The target was a leucine-rich repeat domain-containing protein from Prevotella sp. P5-126, possibly represented here by a single domain. The binding site lay in loops toward the C-terminal end of this sequence, and the binder was a 124-residue nanobody. All structures and binding effects described here were computed, and none were measured.

Target sequence: MGLKCYTVYNGTKIIGDNAFYISKIESIISPNGLTCIGNAAFCGCANLKEIKLPDTLTEIGEGAFCGCI

Starting nanobody sequence: QVQLVESGGGLVQAGGSLKVSCAASGRTFRIISMAWFRQAPGKEREFVSGINLYGNTKYADSVKGRFTISRDNTKNTVSLQMDSLKPEDTAVYYCAAALNYTRYITNPNRYDYWGQGTQVTVSS

The two are predicted to dock like this:
Amino acid sequence: MGLKCYTVYNGTKIIGDNAFYISKIESIISPNGLTCIGNAAFCGCANLKEIKLPDTLTEIGEGAFCGCI
Amino acid sequence: QVQLVESGGGLVQAGGSLKVSCAASGRTFRIISMAWFRQAPGKEREFVSGINLYGNTKYADSVKGRFTISRDNTKNTVSLQMDSLKPEDTAVYYCAAALNYTRYITNPNRYDYWGQGTQVTVSS
Repeated sequence: MGLKCYTVYNGTKIIGDNAFYISKIESIISPNGLTCIGNAAFCGCANLKEIKLPDTLTEIGEGAFCGCI
Repeated sequence: QVQLVESGGGLVQAGGSLKVSCAASGRTFRIISMAWFRQAPGKEREFVSGINLYGNTKYADSVKGRFTISRDNTKNTVSLQMDSLKPEDTAVYYCAAALNYTRYITNPNRYDYWGQGTQVTVSS
């Protein structure tokens, strides 16, 4: 049983590769300083409804949202 | 920060085909999904088709089997091939881009950038 809503710590710059791979999360609150979402970070998140991506983001890894929609 | 430019609209006879295209420029790496919406006179804007970065597609029931969306990531272009056109397809067609992930892809409020629209007219 996993968290439904997850807040990433303020000051986090990178959501790592596979960070939420096949996670049951429904949403995540991204920090304003986030610059990178890693490869397959949200791959297989079948329950994911929405993720707001901040303007600081400069990189979205391959397959980051694969299998979410 | 993203600009969308549509092309390819026009007048066509019922049963004919038309292809509309949408070119994205600016910070296009941010685009999670792109979609076509349409609005006929006196009606609300409605979802037609959408496509994400990985080529996964969705179609409104009214166009399924007749319309094909495709995306060329090299040119940052999305296209809608419209076959077997009917007078009911007459509308202004809008390209839209979402910079955030959402599964609510048929809701126009989830799209951050919009093109100017291109008129498609299907005569009897």

Residues are numbered sequentially along each chain, without an antibody numbering scheme, and mutated positions always belong to the binder. At the start, the binder's CDR3 loop lay along target residues A46 to L53, CDR1 reached target L53 to T58, and CDR2 met target G63 to C66. Each variant was made from, and compared with, the best design so far.

## Variant 1: positions 27, 54 and 100

The mutations were R to Y at position 27, Y to S at position 54 and N to L at position 100. Binder R27 and N100 had hydrogen-bonded to the target backbone at L57 and L53, respectively, while binder Y54 lay against target G63, F65 and C66. The combination was computed to be strongly unfavorable. No reliable binding pose emerged, and the failure could not be assigned to any one mutation.

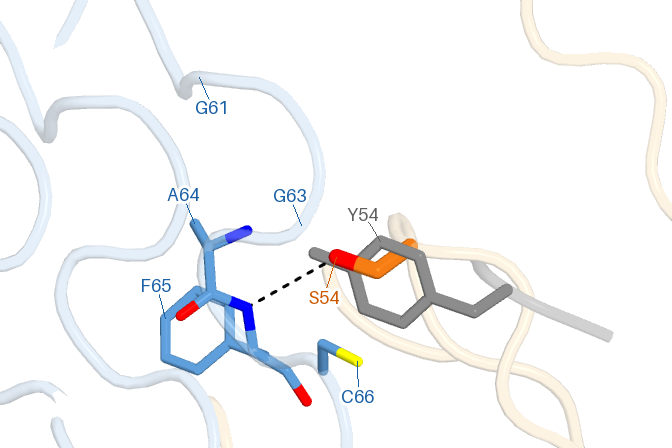
Y to S at position 54 is shown near target G63, A64, F65 and C66, with the old side chain gray, the new one orange and target residues blue. Dashes in these pictures mark polar contacts in a single prediction; the text follows the consensus of the predictions, so the two can differ.

## Variant 2: position 54

Y to G at position 54 removed the CDR2 ring that lay against target G63, F65 and C66, along with hydrogen bonds to the backbone of target A64 and F65. This mutation was computed to be favorable and was carried forward. The glycine made no lasting contact, but binder N52 and N56 gained hydrogen bonds to the backbone of target C68. Losing the bulky ring may have let CDR2 settle against the end of the target chain.

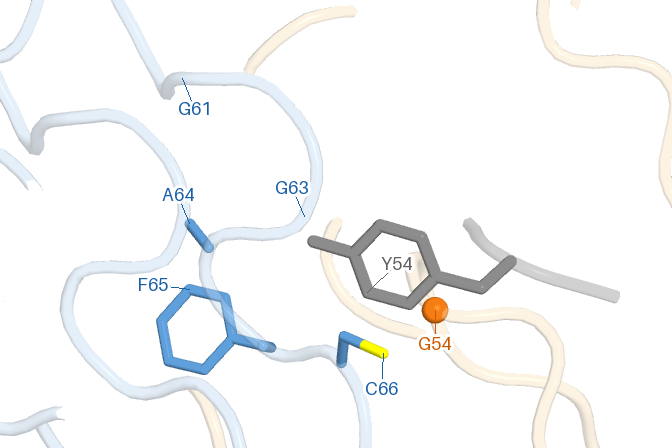
Y to G at position 54 is shown with target G63, A64, F65 and C66.

## Variant 3: position 101

The mutation was Y to V at position 101, in CDR3. The tyrosine had packed against target L48, K49, E50, F65 and C68 and hydrogen-bonded to the backbone of target L48, I51 and I69. Its replacement was computed to be highly unfavorable, leaving no dependable pose. Valine was probably too short to bridge these two stretches of the target, and it had no hydroxyl to offer their backbone.

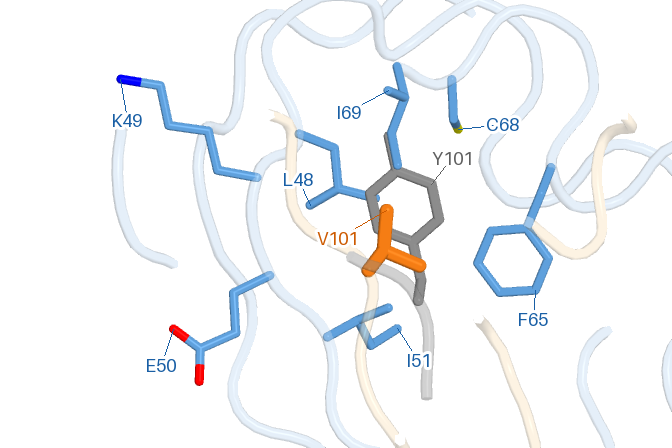
Y to V at position 101 is shown among target L48 to I51, F65 and C68.

## Variant 4: positions 30 and 32

CDR1 received R to V at position 30 and I to E at position 32. Binder R30 had formed a salt bridge with target D55 and hydrogen bonds to the backbone of target L53 and P54, while binder I32 touched target L53 and F65. The pair was computed to be strongly unfavorable, and the binder could not be placed with confidence. Either losing arginine's polar contacts or setting a charge against hydrophobic side chains could have been responsible.

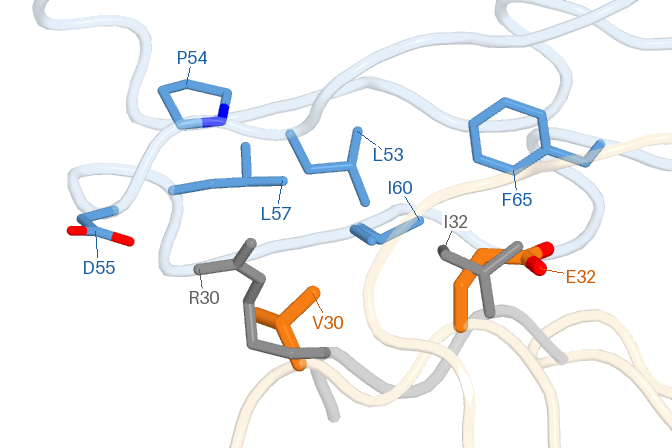
R to V at position 30 and I to E at position 32 are shown with target L53, P54, D55 and F65.

## Variant 5: positions 100, 101 and 104

This variant combined N to A at position 100, Y to M at position 101 and Y to D at position 104. Binder N100 had contacted target K52 and L53, Y101 had bridged the target's L48 and F65 regions, and Y104 had rested on target K49 and E50. The effect was computed to be very unfavorable, with no credible pose. Losing Y101 was a plausible cause, given variant 3, although the other mutations may have contributed.

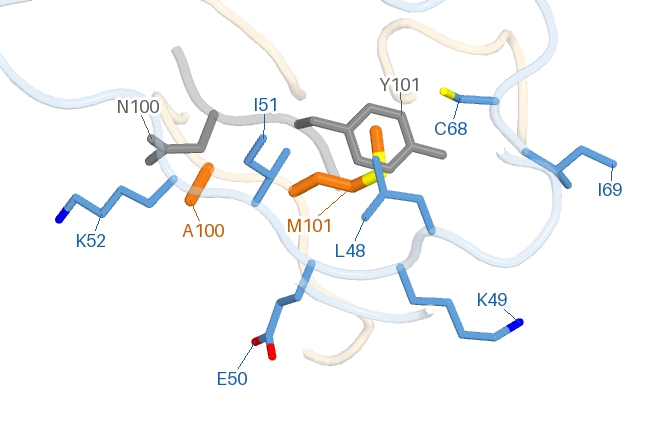
Y to M at position 101 and N to A at position 100 are shown with target L48 to K52 and C68.

## Variant 6: positions 52 and 56

The mutations were N to I at position 52 and N to D at position 56. Both asparagines had hydrogen-bonded to the backbone of target C68. Together the changes were computed to be favorable, and both were kept. Binder I52 packed against target I69, while binder D56 lay against target C66, G67 and I69 and hydrogen-bonded to the backbone from G67 to I69. Binder L53 also reached target I60. A hydrophobic partner for I69 and a carboxylate able to accept backbone NH bonds probably suited this loop, but their contributions were not separated.

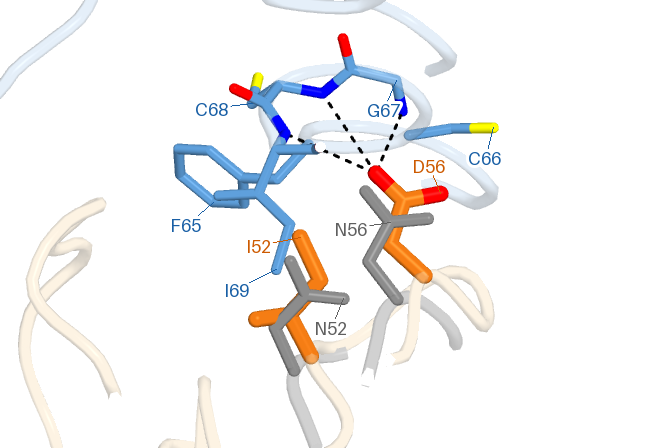
N to D at position 56 and N to I at position 52 are shown beside target F65 to I69.

## Variant 7: positions 54, 56 and 104

This variant carried G to N at position 54, D to N at position 56 and Y to N at position 104. Binder G54 had only grazed target C66, D56 had held the target's G67 to I69 backbone, and Y104 had covered target K49 and E50. The set was computed to be strongly unfavorable. Binder N54 touched target G63, but N56 kept only faint contact, N104 had no stable partner, and T102 lost target E50. Weakening both CDR2 and CDR3 contacts likely outweighed the gain.

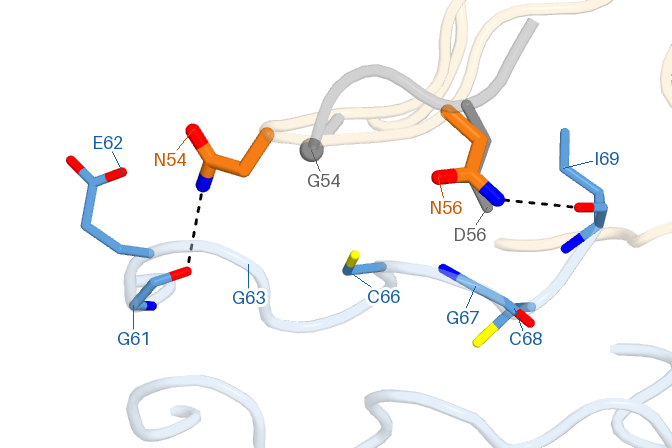
D to N at position 56 and G to N at position 54 are shown with target G63 and C66 to I69.

## Variant 8: position 105

I to L at position 105 altered a CDR3 side chain that touched target I69. The mutation was computed to be about neutral and was not kept. Leucine made the same contact, suggesting that either hydrophobic shape could serve.

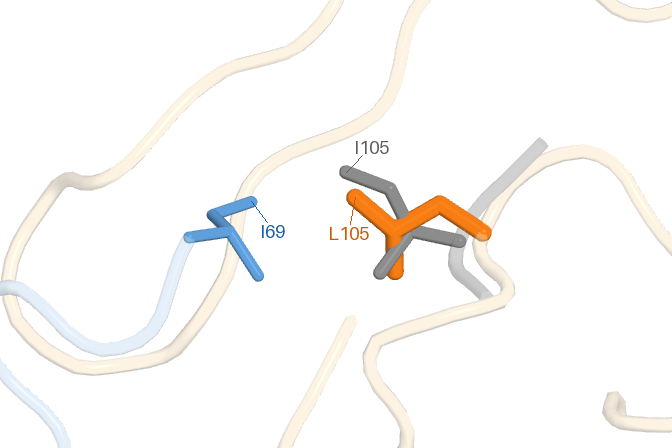
I to L at position 105 is shown next to target I69.

## Variant 9: position 101

Y to S at position 101 replaced the ring that packed against target L48 to I51, F65 and C68. Serine was computed to be highly unfavorable, and no reliable pose was found. A hydroxyl alone was apparently insufficient without the ring's reach and packing surface.

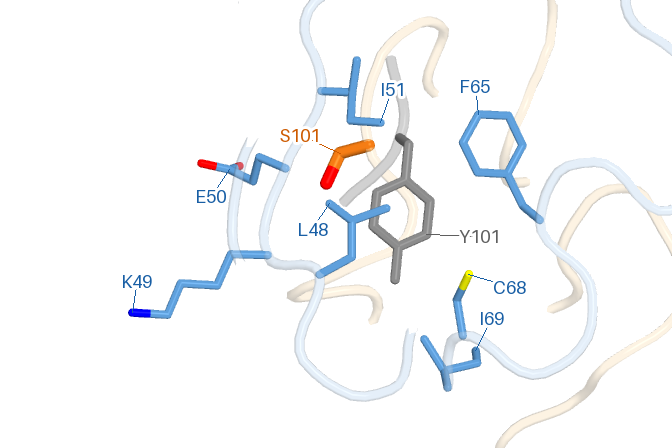
Y to S at position 101, laid onto the earlier design's pose, is shown with target L48 to I51, F65 and C68.

## Variant 10: positions 99, 101 and 104

The mutations were L to M at position 99, Y to T at position 101 and Y to D at position 104. Binder L99 had only brushed target L53, whereas both tyrosines packed against target K49 and E50, with Y101 extending to target F65 and C68. This combination was computed to be strongly unfavorable and gave no convincing pose. Shortening residue 101 may have been enough, leaving the other mutations' effects unknown.

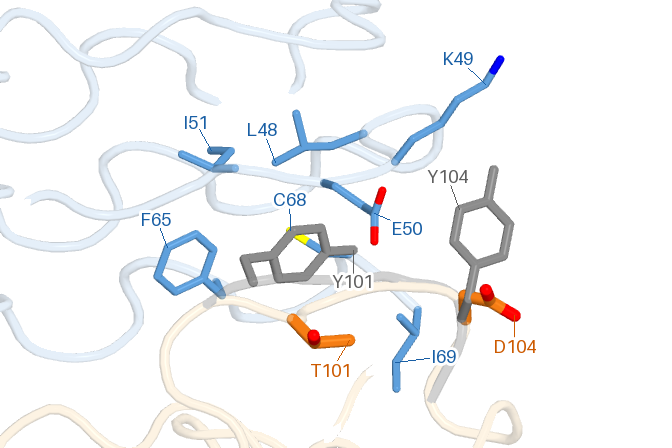
Y to T at position 101 and Y to D at position 104, laid onto the earlier design's pose, are shown with target L48 to I51 and F65.

## Variant 11: positions 52, 54 and 101

I to V at position 52 was combined with G to P at position 54 and Y to D at position 101. Binder I52 had touched target I69, G54 had skimmed target C66, and Y101 had sat between target L48 and F65. The result was computed to be very unfavorable, with no trustworthy pose. Aspartate probably suited the partly hydrophobic tyrosine site poorly, and proline may also have constrained CDR2.

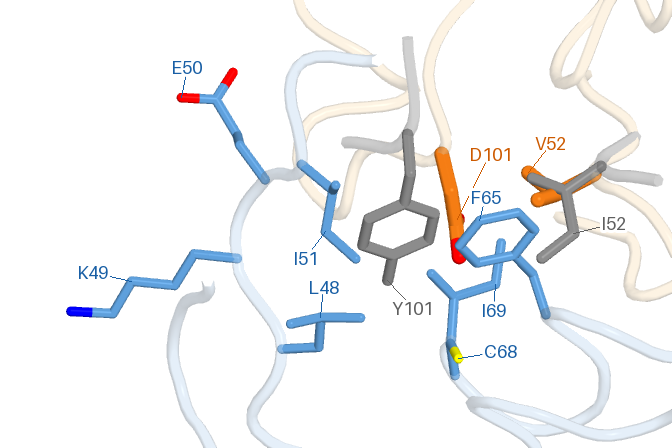
Y to D at position 101 and I to V at position 52, laid onto the earlier design's pose, are shown with target L48 to I51, F65 and I69.

## Variant 12: position 32

I to T at position 32 changed the CDR1 residue that packed against target L53 and F65. On its own, this mutation was computed to be unfavorable. Threonine kept only a marginal contact with target L53. Being smaller and more polar, it probably covered this hydrophobic patch less well.

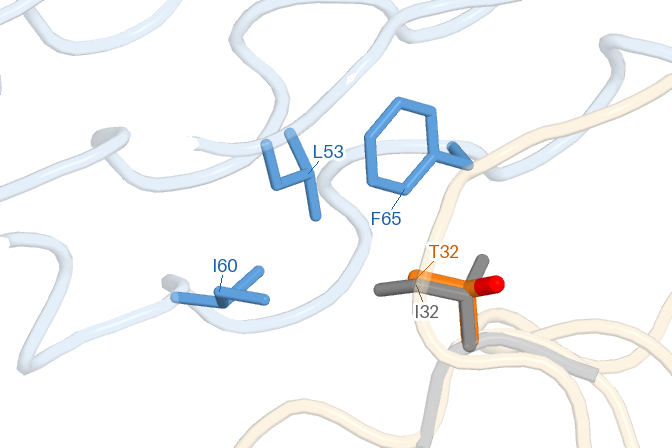
I to T at position 32 is shown with target L53, I60 and F65.

## Variant 13: positions 102, 104 and 110

The mutations were T to V at position 102, Y to I at position 104 and R to T at position 110. All had contacted target E50: binder T102 through a hydrogen bond, Y104 through packing and R110 through a salt bridge. Replacing them together was computed to be strongly unfavorable. Binder V102 still touched target E50, but I104 and T110 made no persistent contact, and binder D56 and R103 lost some backbone hydrogen bonds. Depriving the glutamate of its polar partners was a likely cause.

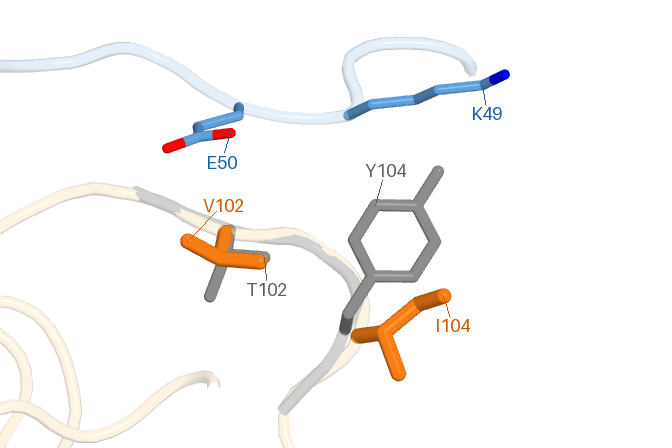
T to V at position 102 and Y to I at position 104 are shown with target K49 and E50.

## Variant 14: positions 32 and 54

This variant paired I to Q at position 32 with G to T at position 54. Binder I32 had packed against target L53 and F65, and G54 had lightly touched target C66. The pair was computed to be highly unfavorable. Binder T54 gained main-chain hydrogen bonds with target F65 and C66, but Q32 retained only target L53, and binder L53 lost target I60. As in variant 12, poorer hydrophobic packing at position 32 may have contributed.

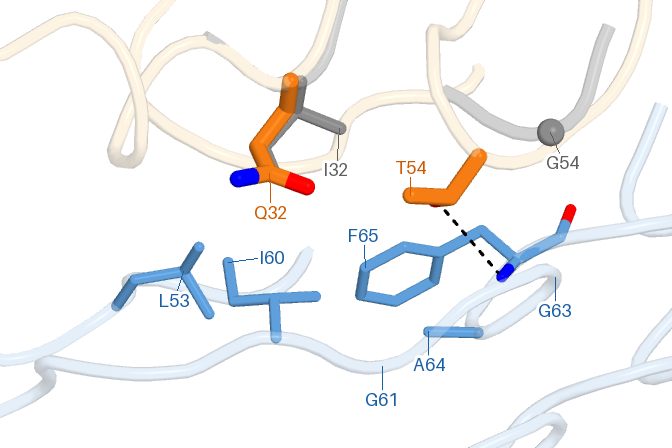
I to Q at position 32 and G to T at position 54 are shown with target L53, I60, A64 and F65.

## Variant 15: positions 56 and 100

The mutations were D to E at position 56 and N to D at position 100. Binder D56 had bonded to the backbone of target G67 to I69, and N100 had contacted target K52 and L53. The changes were computed to be unfavorable. Binder D100 added a salt bridge with target K52, but E56 lacked the packing on target C66 and the hydrogen bond to target I69. The longer glutamate may have fitted the loop less well, although neither mutation was tried alone.

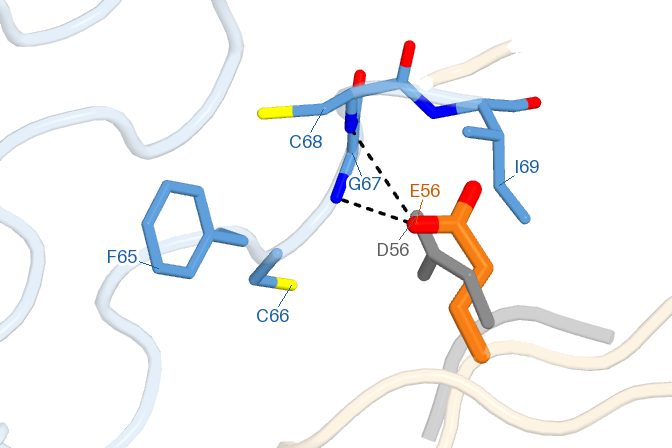
D to E at position 56 is shown beside target F65 to I69.

## Variant 16: positions 29, 54 and 105

This variant combined F to K at position 29, G to D at position 54 and I to L at position 105. Binder F29 had packed against target L57 and T58, G54 had grazed target C66, and I105 had touched target I69. The combination was computed to be favorable and became the best design so far. Binder K29 only brushed target T58 and I60, D54 had no stable contact, and L105 touched target I69 lightly, while binder R103 gained packing on I69. These contacts did not clearly explain the improvement.

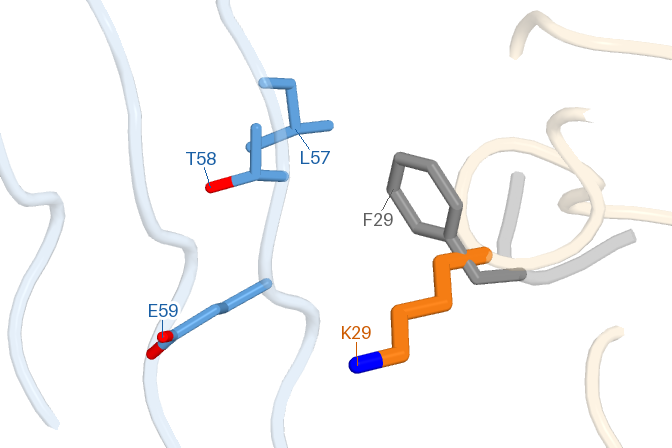
F to K at position 29 is shown near target L57, T58 and E59.

## Variant 17: positions 27, 100 and 101

The mutations were R to K at position 27, N to F at position 100 and Y to K at position 101. Binder R27 and N100 had hydrogen-bonded to the backbone of target D55 and L53, respectively, and Y101 had bridged target L48 and F65. Together they were computed to be strongly unfavorable, and no dependable pose remained. Lysine probably could not reproduce the ring's packing, though the other mutations were not ruled out.

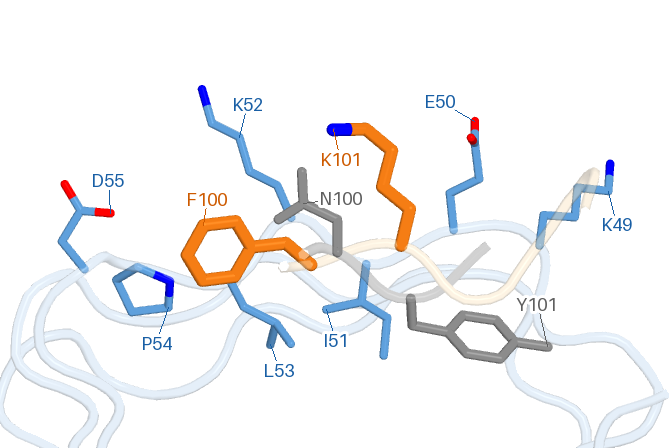
Y to K at position 101 and N to F at position 100, laid onto the earlier design's pose, are shown with target K49 to D55.

## Variant 18: position 103

R to Q at position 103 replaced a residue that hydrogen-bonded to the backbone of target A46, L48, K49 and C68 and packed against target K49 and I69. Glutamine was computed to be unfavorable. It kept most of these contacts but lost target L48 and I69, and new contacts from binder D54 to target G63 and A64 did not compensate. Arginine's length and extra hydrogen-bond donors probably spanned the site better.

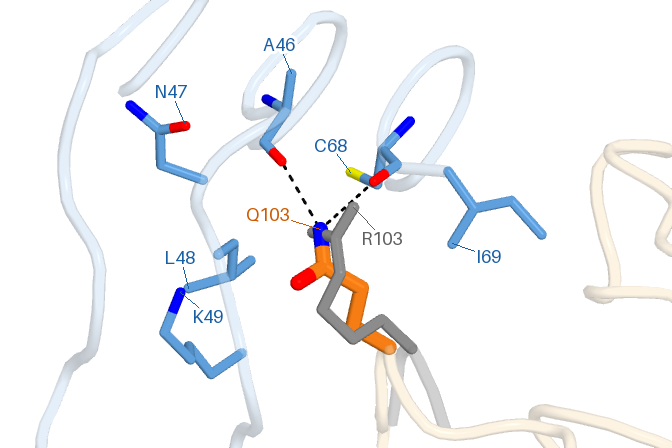
R to Q at position 103 is shown with target A46 to K49, C68 and I69.

## Final design and target preferences

The best design overall was variant 16, which was computed to be far more favorable than the start and had a confidently predicted interface. It carried F to K at position 29, N to I at position 52, Y to D at position 54, N to D at position 56 and I to L at position 105.

Final nanobody sequence: QVQLVESGGGLVQAGGSLKVSCAASGRTKRIISMAWFRQAPGKEREFVSGIILDGDTKYADSVKGRFTISRDNTKNTVSLQMDSLKPEDTAVYYCAAALNYTRYLTNPNRYDYWGQGTQVTVSS

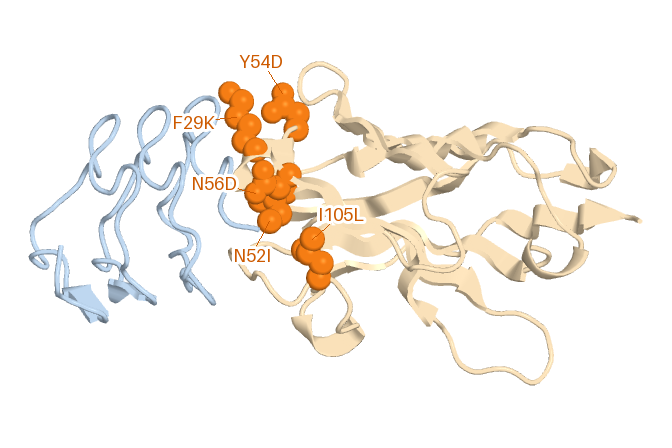
The final complex is shown with the target pale blue, the binder pale orange and the side chains that differ from the start as orange spheres.

The predictions favored a CDR3 anchored by tyrosine at position 101, between target L48 to I51 and target F65 and C68; every variant that replaced it lost a reliable pose. Arginine was preferred at position 103, facing exposed target backbone, and isoleucine at position 32, against target L53 and F65. Evidence from combined mutations also favored a hydrophobic residue at position 52 beside target I69, aspartate at position 56 against the target's G67 to I69 backbone, arginine at position 30 near target D55, and binder T102, Y104 and R110 around target E50. Position 105 accepted isoleucine or leucine, and position 54 did not need to contact the target. The changes to avoid, according to the predictions, were replacing the ring at position 101, making position 32 polar, shortening residue 103 and stripping target E50 of its polar partners.